The target was the replication initiator A domain protein from Streptobacillus moniliformis.

Target sequence: MSLKFKISDISYQSFLVIPKDLIYDKQFKELSLEAKLMYGMLLDRLQISLKNNWIDKSGNIYLIYSINEIMCLFHIGKNSAIKILKELEYYQLLEKERRGLGKPNLLYLKKIDFSK

Starting binder sequence: SEEEEEEELMKKLAKKAPFVTDSGPDGELGKNYFLLDMSGFSEEEKQQIFSLALKKVKVFKKKMKKKGKKLSKKQLEPLFVLVLNLLARKKKKQ

Modelled complex:
């Protein structure tokens, strides 16, 4: 079961980390390298979410990243940024929560289950 | 220059098999993750390193294809992790 990150999960994230399963596990074989890297960068960004107190009522840490910020982060076009985010959603590594008109979407990074 | 640094890095990468970066002392974290010490970099600095790393891997892939060598995803992705680590360490020393 894919879980969202909690505050306690962040206490050991002083490094940029890339889950080894993203690279070696067959379930992620077709996930693009760009998407694998975006996952790692979003993990690192959770420290900023903690500073901004971007935490929902259940204690899940969320991100606010615009398409423009992602385009700048990876130096890529808009269509590429959208494609990468859709890849992450398809692989259940990211969940978007729409909040209605005039409010930015929330991004929830999802944990990888290493139990195999 | 940037082009000189790029070429030197590609020479180093051409001689190395896929590898794992430093696991660190945390145990469980190191078992499941590549650990890249990019702490202390601004968002803009991380962006520059990522963009450059993707570019270097793309150039390296073209060079190997030109020599008739094919690199699998299993070889390219750890190589990209190495490139990130090397670029981050180099930038910290500057």
């Amino acid at each position: 079961m894919s879980l969202k990150f909690k505050i306690s999960d962040i206490s050991y994230q002083s490094f940029l980390v890339i889950p080894k399963d993203l690279i070696y596990d067959k379930q992620f074989k077709e996930l693009s390298l760009e998407a694998k890297l975006m996952y790692g960068m979003l993990l690192d960004r959770l420290q900023i979410s903690l500073k901004n107190n971007w935490i929902d009522k259940s204690g899940n840490i969320y991100l606010i990243y615009s398409i423009n910020e992602i385009m700048c982060l990876f130096h890529i076009g808009k269509n590429s940024a959208i494609k990468i985010l859709k890849e992450l959603e398809y692989y259940q590594l990211l969940e978007k929560e729409r909040r209605g008109l005039g409010k930015p979407n929330l991004l929830y990074l999802k944990k990888i289950d290493f139990s195999k | 220059s940037e082009e000189e640094e790029e070429e030197e890095l590609m020479k180093k990468l051409a001689k190395k098999a896929p590898f794992v970066t430093d696991s660190g002392p945390d145990g469980e974290l190191g078992k499941n993750y590549f650990l890249l010490d990019m702490s202390g970099f601004s968002e803009e600095e991380k962006q520059q390193i990522f963009s450059l790393a993707l570019k270097k891997v793309k150039v390296f892939k073209k060079k190997m294809k030109k020599k008739g060598k094919k690199l699998s995803k299993k070889q390219l992705e750890p190589l990209f992790v190495l490139v990130l680590n090397l670029l981050a360490r180099k930038k910290k020393k500057q």

All structures were generated by a model, and all effects on binding were predicted from those structures rather than measured.

## Step 1: K46M

K46M, in binder helix 3, was predicted to stabilize the complex and was carried forward. Lys46 had formed a salt bridge with target Asp44, whereas methionine lay against target Met41. Covering this nonpolar side chain was probably worth more than the ion pair it replaced.

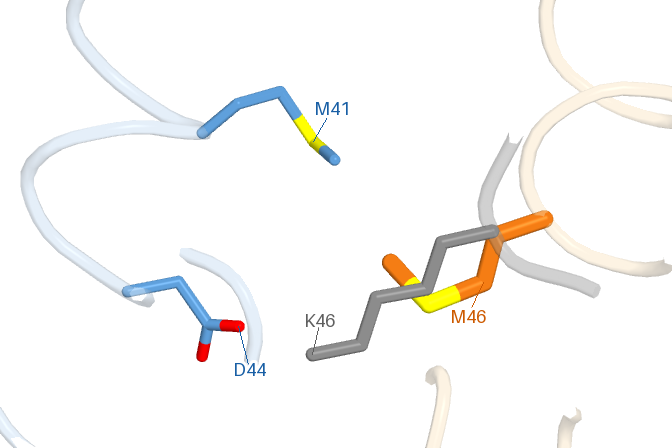
K46M near target Met41 and Asp44, with the old side chain in gray, the new one in orange and target residues in blue. These views use one predicted model apiece and draw its polar contacts as dashes; a bond that most other predictions lack is treated as absent in the text.

## Step 2: L36Y/E77N

L36Y/E77N ranked lower than the running best. In the binder, Leu36 of strand 1 had contacted target Leu16 and Ile18, and Glu77 of helix 4 had formed a salt bridge with target Lys36. The variant could not be placed reliably, leaving the responsible mutation unknown.

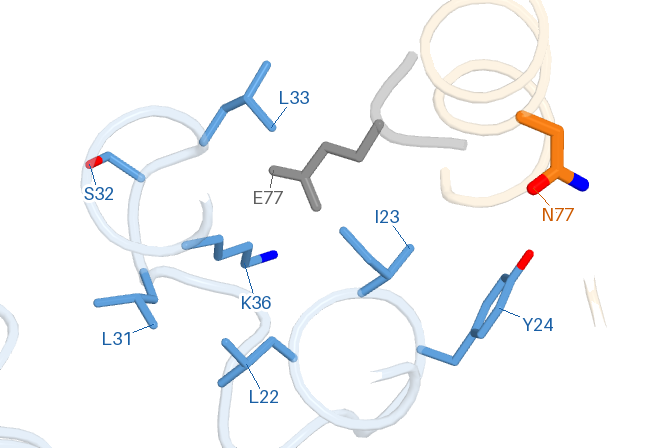
E77N near target Ile23, Leu33 and Lys36, with the variant superimposed on the earlier pose.

## Step 3: E43R

Predicted binding was weaker with E43R. Glu43, in binder helix 3, had paired with target Arg45 and touched Leu73. The mutation removed that charge pairing, but the modelled pose was too uncertain to establish a cause.

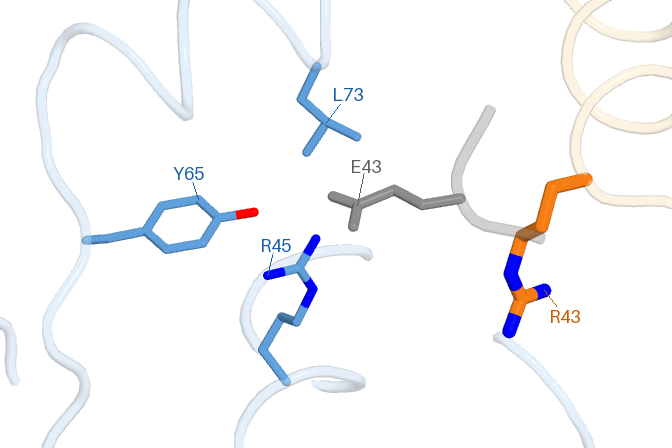
E43R near target Arg45 and Leu73, with the variant overlaid on the earlier pose.

## Step 4: P78I

P78I improved predicted binding and was retained. Pro78, in binder helix 4, had touched target Ile23 and Tyr24. Isoleucine kept the Tyr24 contact, while binder Lys74 also reached Tyr24 and binder Phe50 reached target Leu73. Replacing proline restores a backbone amide, which may have regularized the helix.

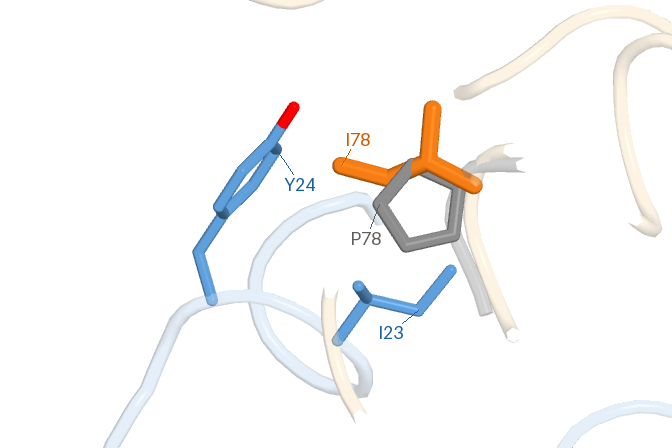
P78I beside target Ile23 and Tyr24.

## Step 5: F34Y/L36V

The strand 1 pair F34Y/L36V was inferior by the score. Both binder positions preserved their backbone hydrogen bonds to the target. Tyr34 added a hydrogen bond to target Tyr24, while the shorter Val36 lost leucine's packing against target Leu16 and Ile18.

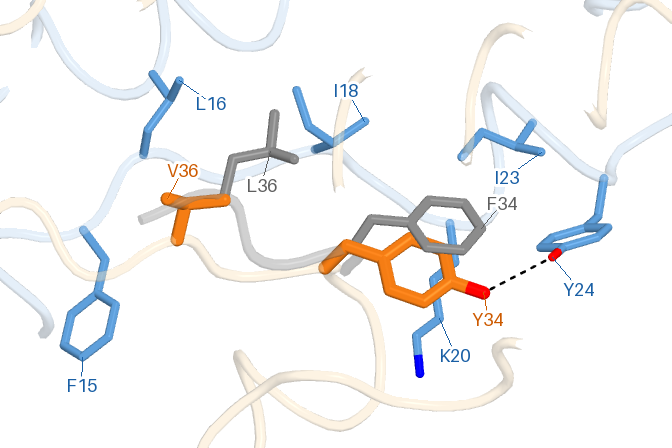
F34Y/L36V among target Leu16, Ile18, Lys20, Ile23 and Tyr24.

## Step 6: F34Y

F34Y alone also reduced predicted binding, so it could account for the preceding loss. Like phenylalanine, binder Tyr34 rested on target Lys20, Ile23 and Tyr24. Its hydrogen bond to Tyr24 may not have repaid the cost of removing water from a hydroxyl in this largely nonpolar site.

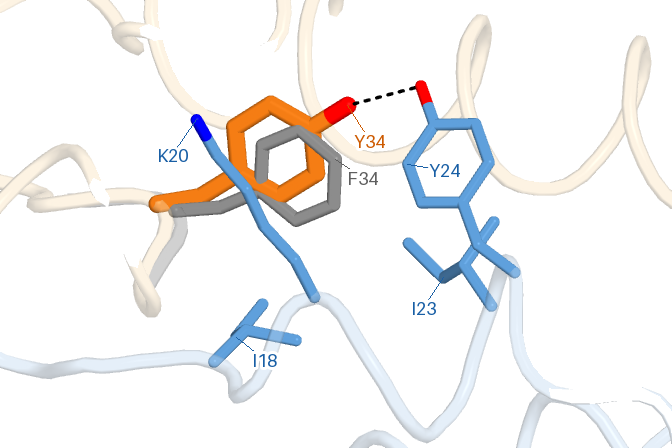
F34Y next to target Ile18, Lys20, Ile23 and Tyr24.

## Step 7: N32Y/F50Y

N32Y/F50Y was predicted to destabilize the complex severely. Asn32, in binder helix 2, had touched target Phe114, and Phe50, in helix 3, had nestled among target Leu16, Met41 and Leu73. A hydroxyl would plausibly suit that hydrophobic patch poorly, but no dependable pose emerged and the mutations were not separated.

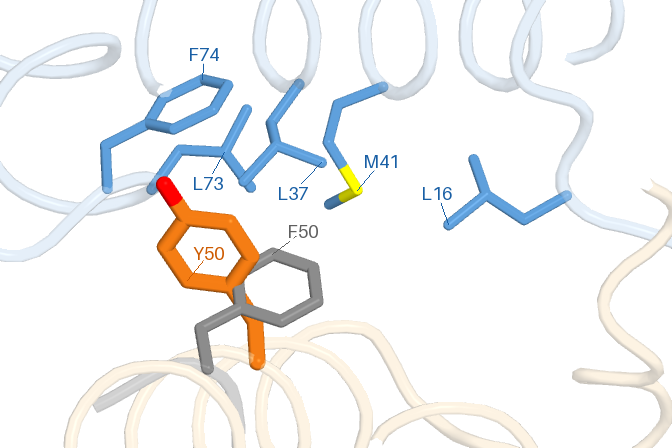
F50Y with target Leu16, Leu37, Met41, Leu73 and Phe74.

## Step 8: E43R/E77S

E43R/E77S ranked higher and became the running best. Binder Arg43 exchanged glutamate's salt bridge with target Arg45 for one with Asp44, escaped repulsion from Glu69 and touched Ile48. Binder Ser77 stayed against target Ile23 but gave up contacts with Leu33 and Lys36. Elsewhere, binder Met38 gained backbone bonding to target Ser14. Since E43R alone had ranked lower, the gain may have depended on Ser77 or on the intervening P78I.

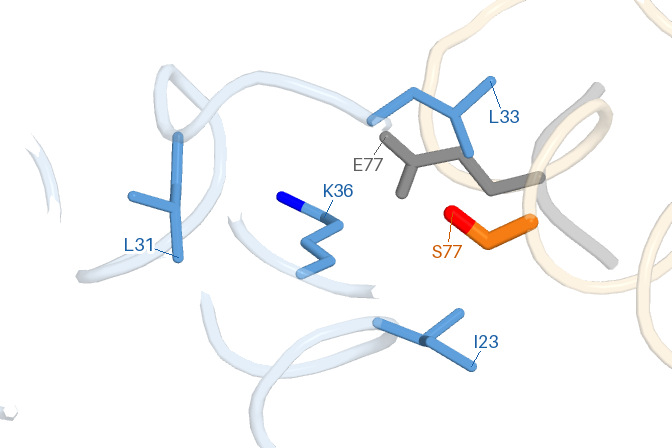
E77S near target Ile23, Leu33 and Lys36.

## Step 9: N32Y/L36V

With N32Y/L36V, predicted binding was stronger, and both mutations were kept. Binder Tyr32 retained the backbone bond to target Lys20 and offered Phe114 an aromatic partner. Val36, a good strand former, kept its backbone bond to target Leu16 but lost side-chain packing. Binder Ser51 and Lys58 gained hydrogen bonds to target His75 and Phe74, respectively. Neither mutation could be credited individually.

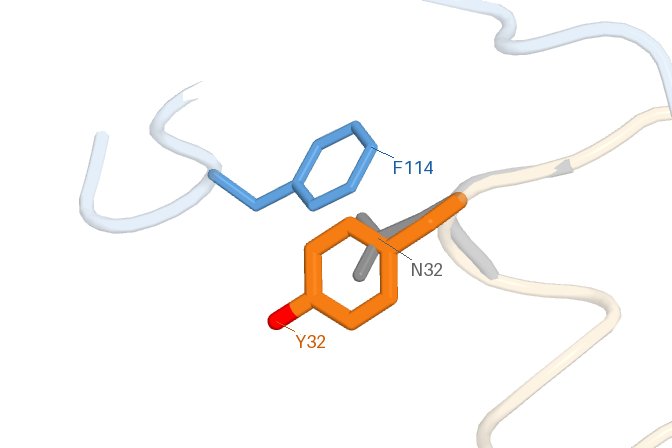
N32Y beside target Phe114.

## Step 10: Q47E/K74E

Q47E/K74E left predicted binding essentially unchanged and was not adopted. In binder helix 3, Glu47 traded glutamine's hydrogen bond to target Glu69 for a salt bridge with Arg45. In helix 4, Glu74 touched target Ile23 and Tyr24 as lysine had, suggesting that this contact depended little on charge.

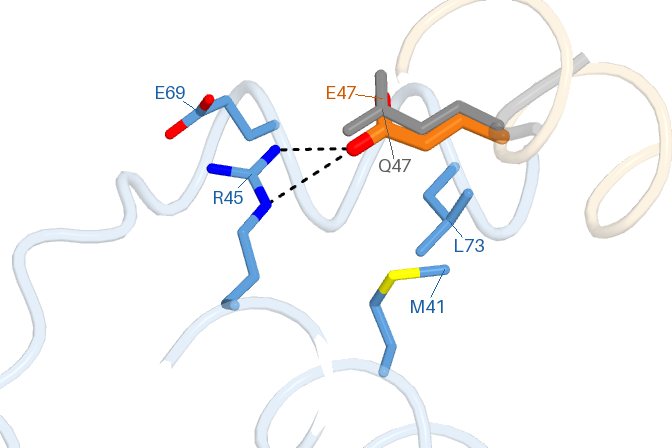
Q47E near target Arg45, Glu69 and Leu73.

## Step 11: Y33M/F34L

The binder carrying Y33M/F34L ranked below the running best. Met33 kept tyrosine's contacts with target Val17 and Pro19 but lost Ile18 and Phe114, and Leu34 no longer reached target Tyr24. The aromatic rings probably covered this surface better, although their contributions were not resolved separately.

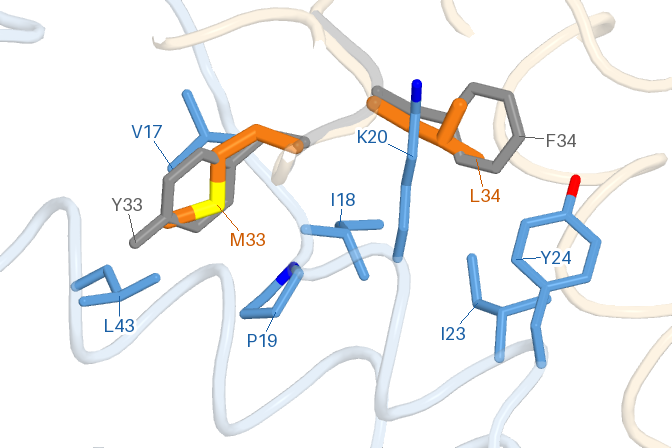
Y33M/F34L along target Val17, Ile18, Pro19, Ile23 and Tyr24.

## Step 12: L29M/F50V

L29M/F50V weakened predicted binding. Position 29, in binder helix 2, only grazed the target with either side chain. Val50 still touched target Leu37, Met41 and Leu73 but fell short of Leu16 and Phe74, and binder Met46 lost contact with Met41. An underfilled hydrophobic patch was the likelier cause.

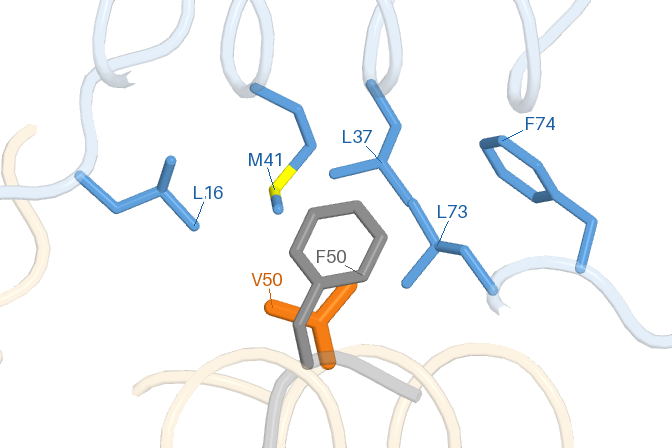
F50V among target Leu16, Leu37, Met41, Leu73 and Phe74.

## Step 13: L54Y

L54Y was about level by the score, so leucine was kept. Tyr54, in binder helix 3, preserved the contact with target Phe74 and added a hydrogen bond to Glu34. Binder Lys58, however, lost its contacts with both residues, which may have cancelled any gain.

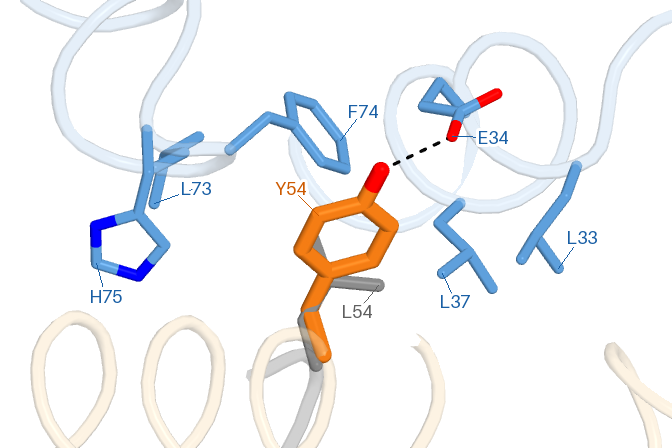
L54Y near target Glu34, Phe74 and His75.

## Step 14: R43E

The reversion R43E made little difference to predicted binding, and Arg43 remained. Binder Glu43 still touched target Ile48 but faced the like charge of Asp44 instead of pairing with it. That salt bridge therefore seemed dispensable, pointing tentatively to E77S as the source of the gain in step 8.

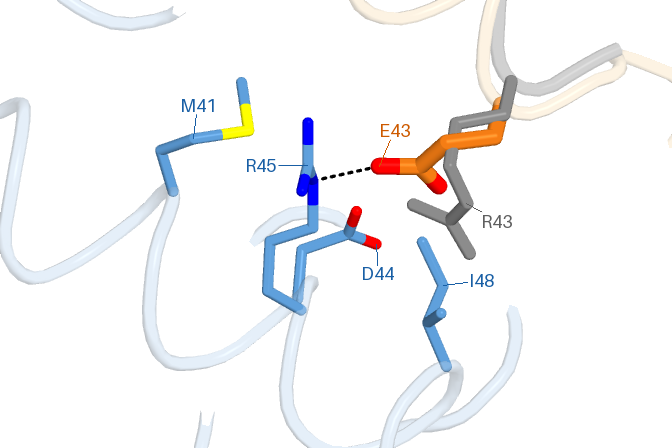
R43E beside target Asp44, Arg45 and Ile48.

## Step 15: Y33F/F50Y

Predicted binding was greatly reduced by Y33F/F50Y. Binder Phe33 lost target Phe114 but reached Tyr12. Binder Tyr50 formed a hydrogen bond to the backbone of target Leu37 and lost contact with Leu73. F50Y was shared with the large loss in step 7, whose other mutation was later accommodated, so the added hydroxyl was the leading suspect, though never tested alone.

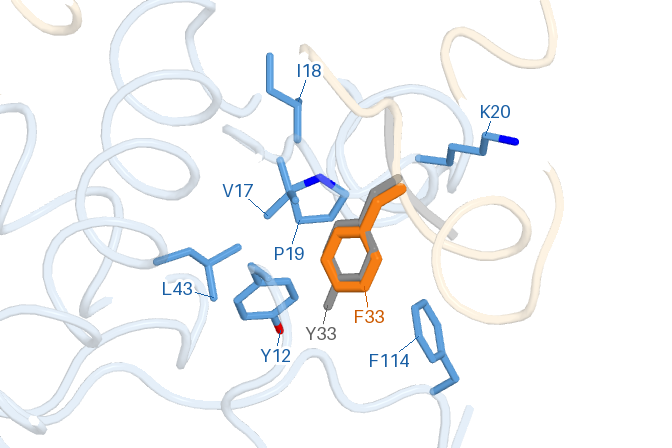
Y33F near target Tyr12, Val17, Ile18, Pro19 and Phe114.

## Step 16: D37Y

D37Y ranked far lower. Position 37, in binder strand 1, touched target Phe15 as either aspartate or tyrosine, so the local contacts did not explain the drop. Further away, binder Thr21 and Asp22 lost their bonds to target Lys20, and binder Tyr32 left Phe114, suggesting a wider disturbance.

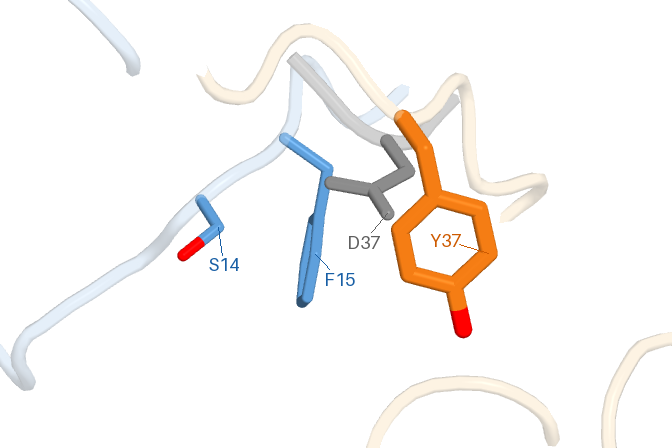
D37Y next to target Ser14 and Phe15.

## Step 17: D37S/F80Y

D37S/F80Y was markedly inferior by the score. Binder Asp37 had lain against target Phe15, and Phe80, in binder helix 4, against target Leu37. Either losing the aspartate or introducing a hydroxyl beside leucine could have been responsible; without a trustworthy pose, the cause remained open.

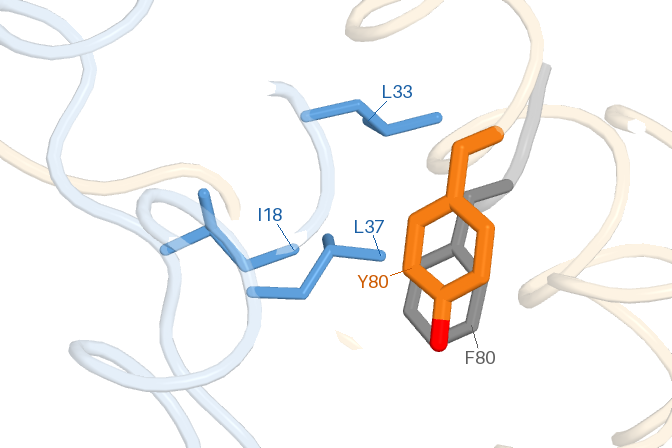
F80Y near target Ile18, Leu33 and Leu37.

## The final design

The best design overall came from step 9 and carried N32Y/L36V/E43R/K46M/E77S/P78I. It ranked far higher than the starting binder, and its interface was predicted with confidence.

Final binder sequence: SEEEEEEELMKKLAKKAPFVTDSGPDGELGKYYFLVDMSGFSREEMQQIFSLALKKVKVFKKKMKKKGKKLSKKQLSILFVLVLNLLARKKKKQ

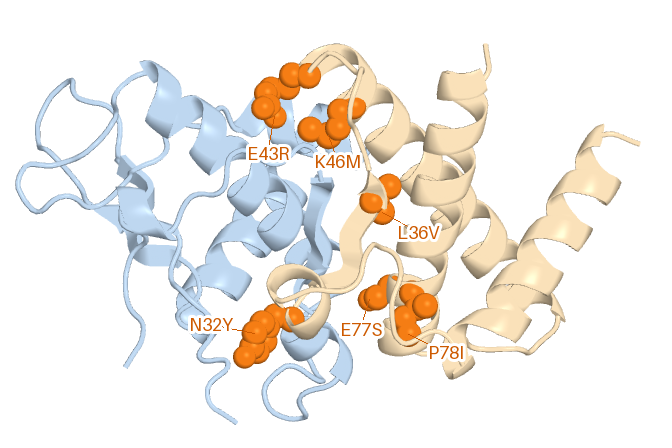
The whole final complex, with the target in pale blue, the binder in pale orange and side chains that differ from the start as orange spheres.

The predictions favored a binder that paired its backbone with target Ser14, Leu16, Ile18 and Lys20 and covered the adjoining nonpolar surfaces. Along this stretch, they favored aromatic binder residues: Tyr33 over target Val17 to Pro19, and Phe34 against Ile23 and Tyr24. Tyr32 and Val36 were favorable as a pair, and Asp37 was best left in place.

On the target's helices, the preferred arrangement placed binder Phe50 among Leu37, Met41, Leu73 and Phe74, Met46 against Met41, and Ile78 against Ile23 and Tyr24. A small serine appeared suitable at binder position 77, while charge at positions 43, 47 and 74 seemed to matter little in the final background.

The predictions argued against tyrosine at binder positions 34 and 37 and, from paired mutations only, against tyrosine at 50 or 80 and smaller side chains at 33, 34 or 50. Overall, they favored close hydrophobic packing over additional hydrogen bonds or salt bridges.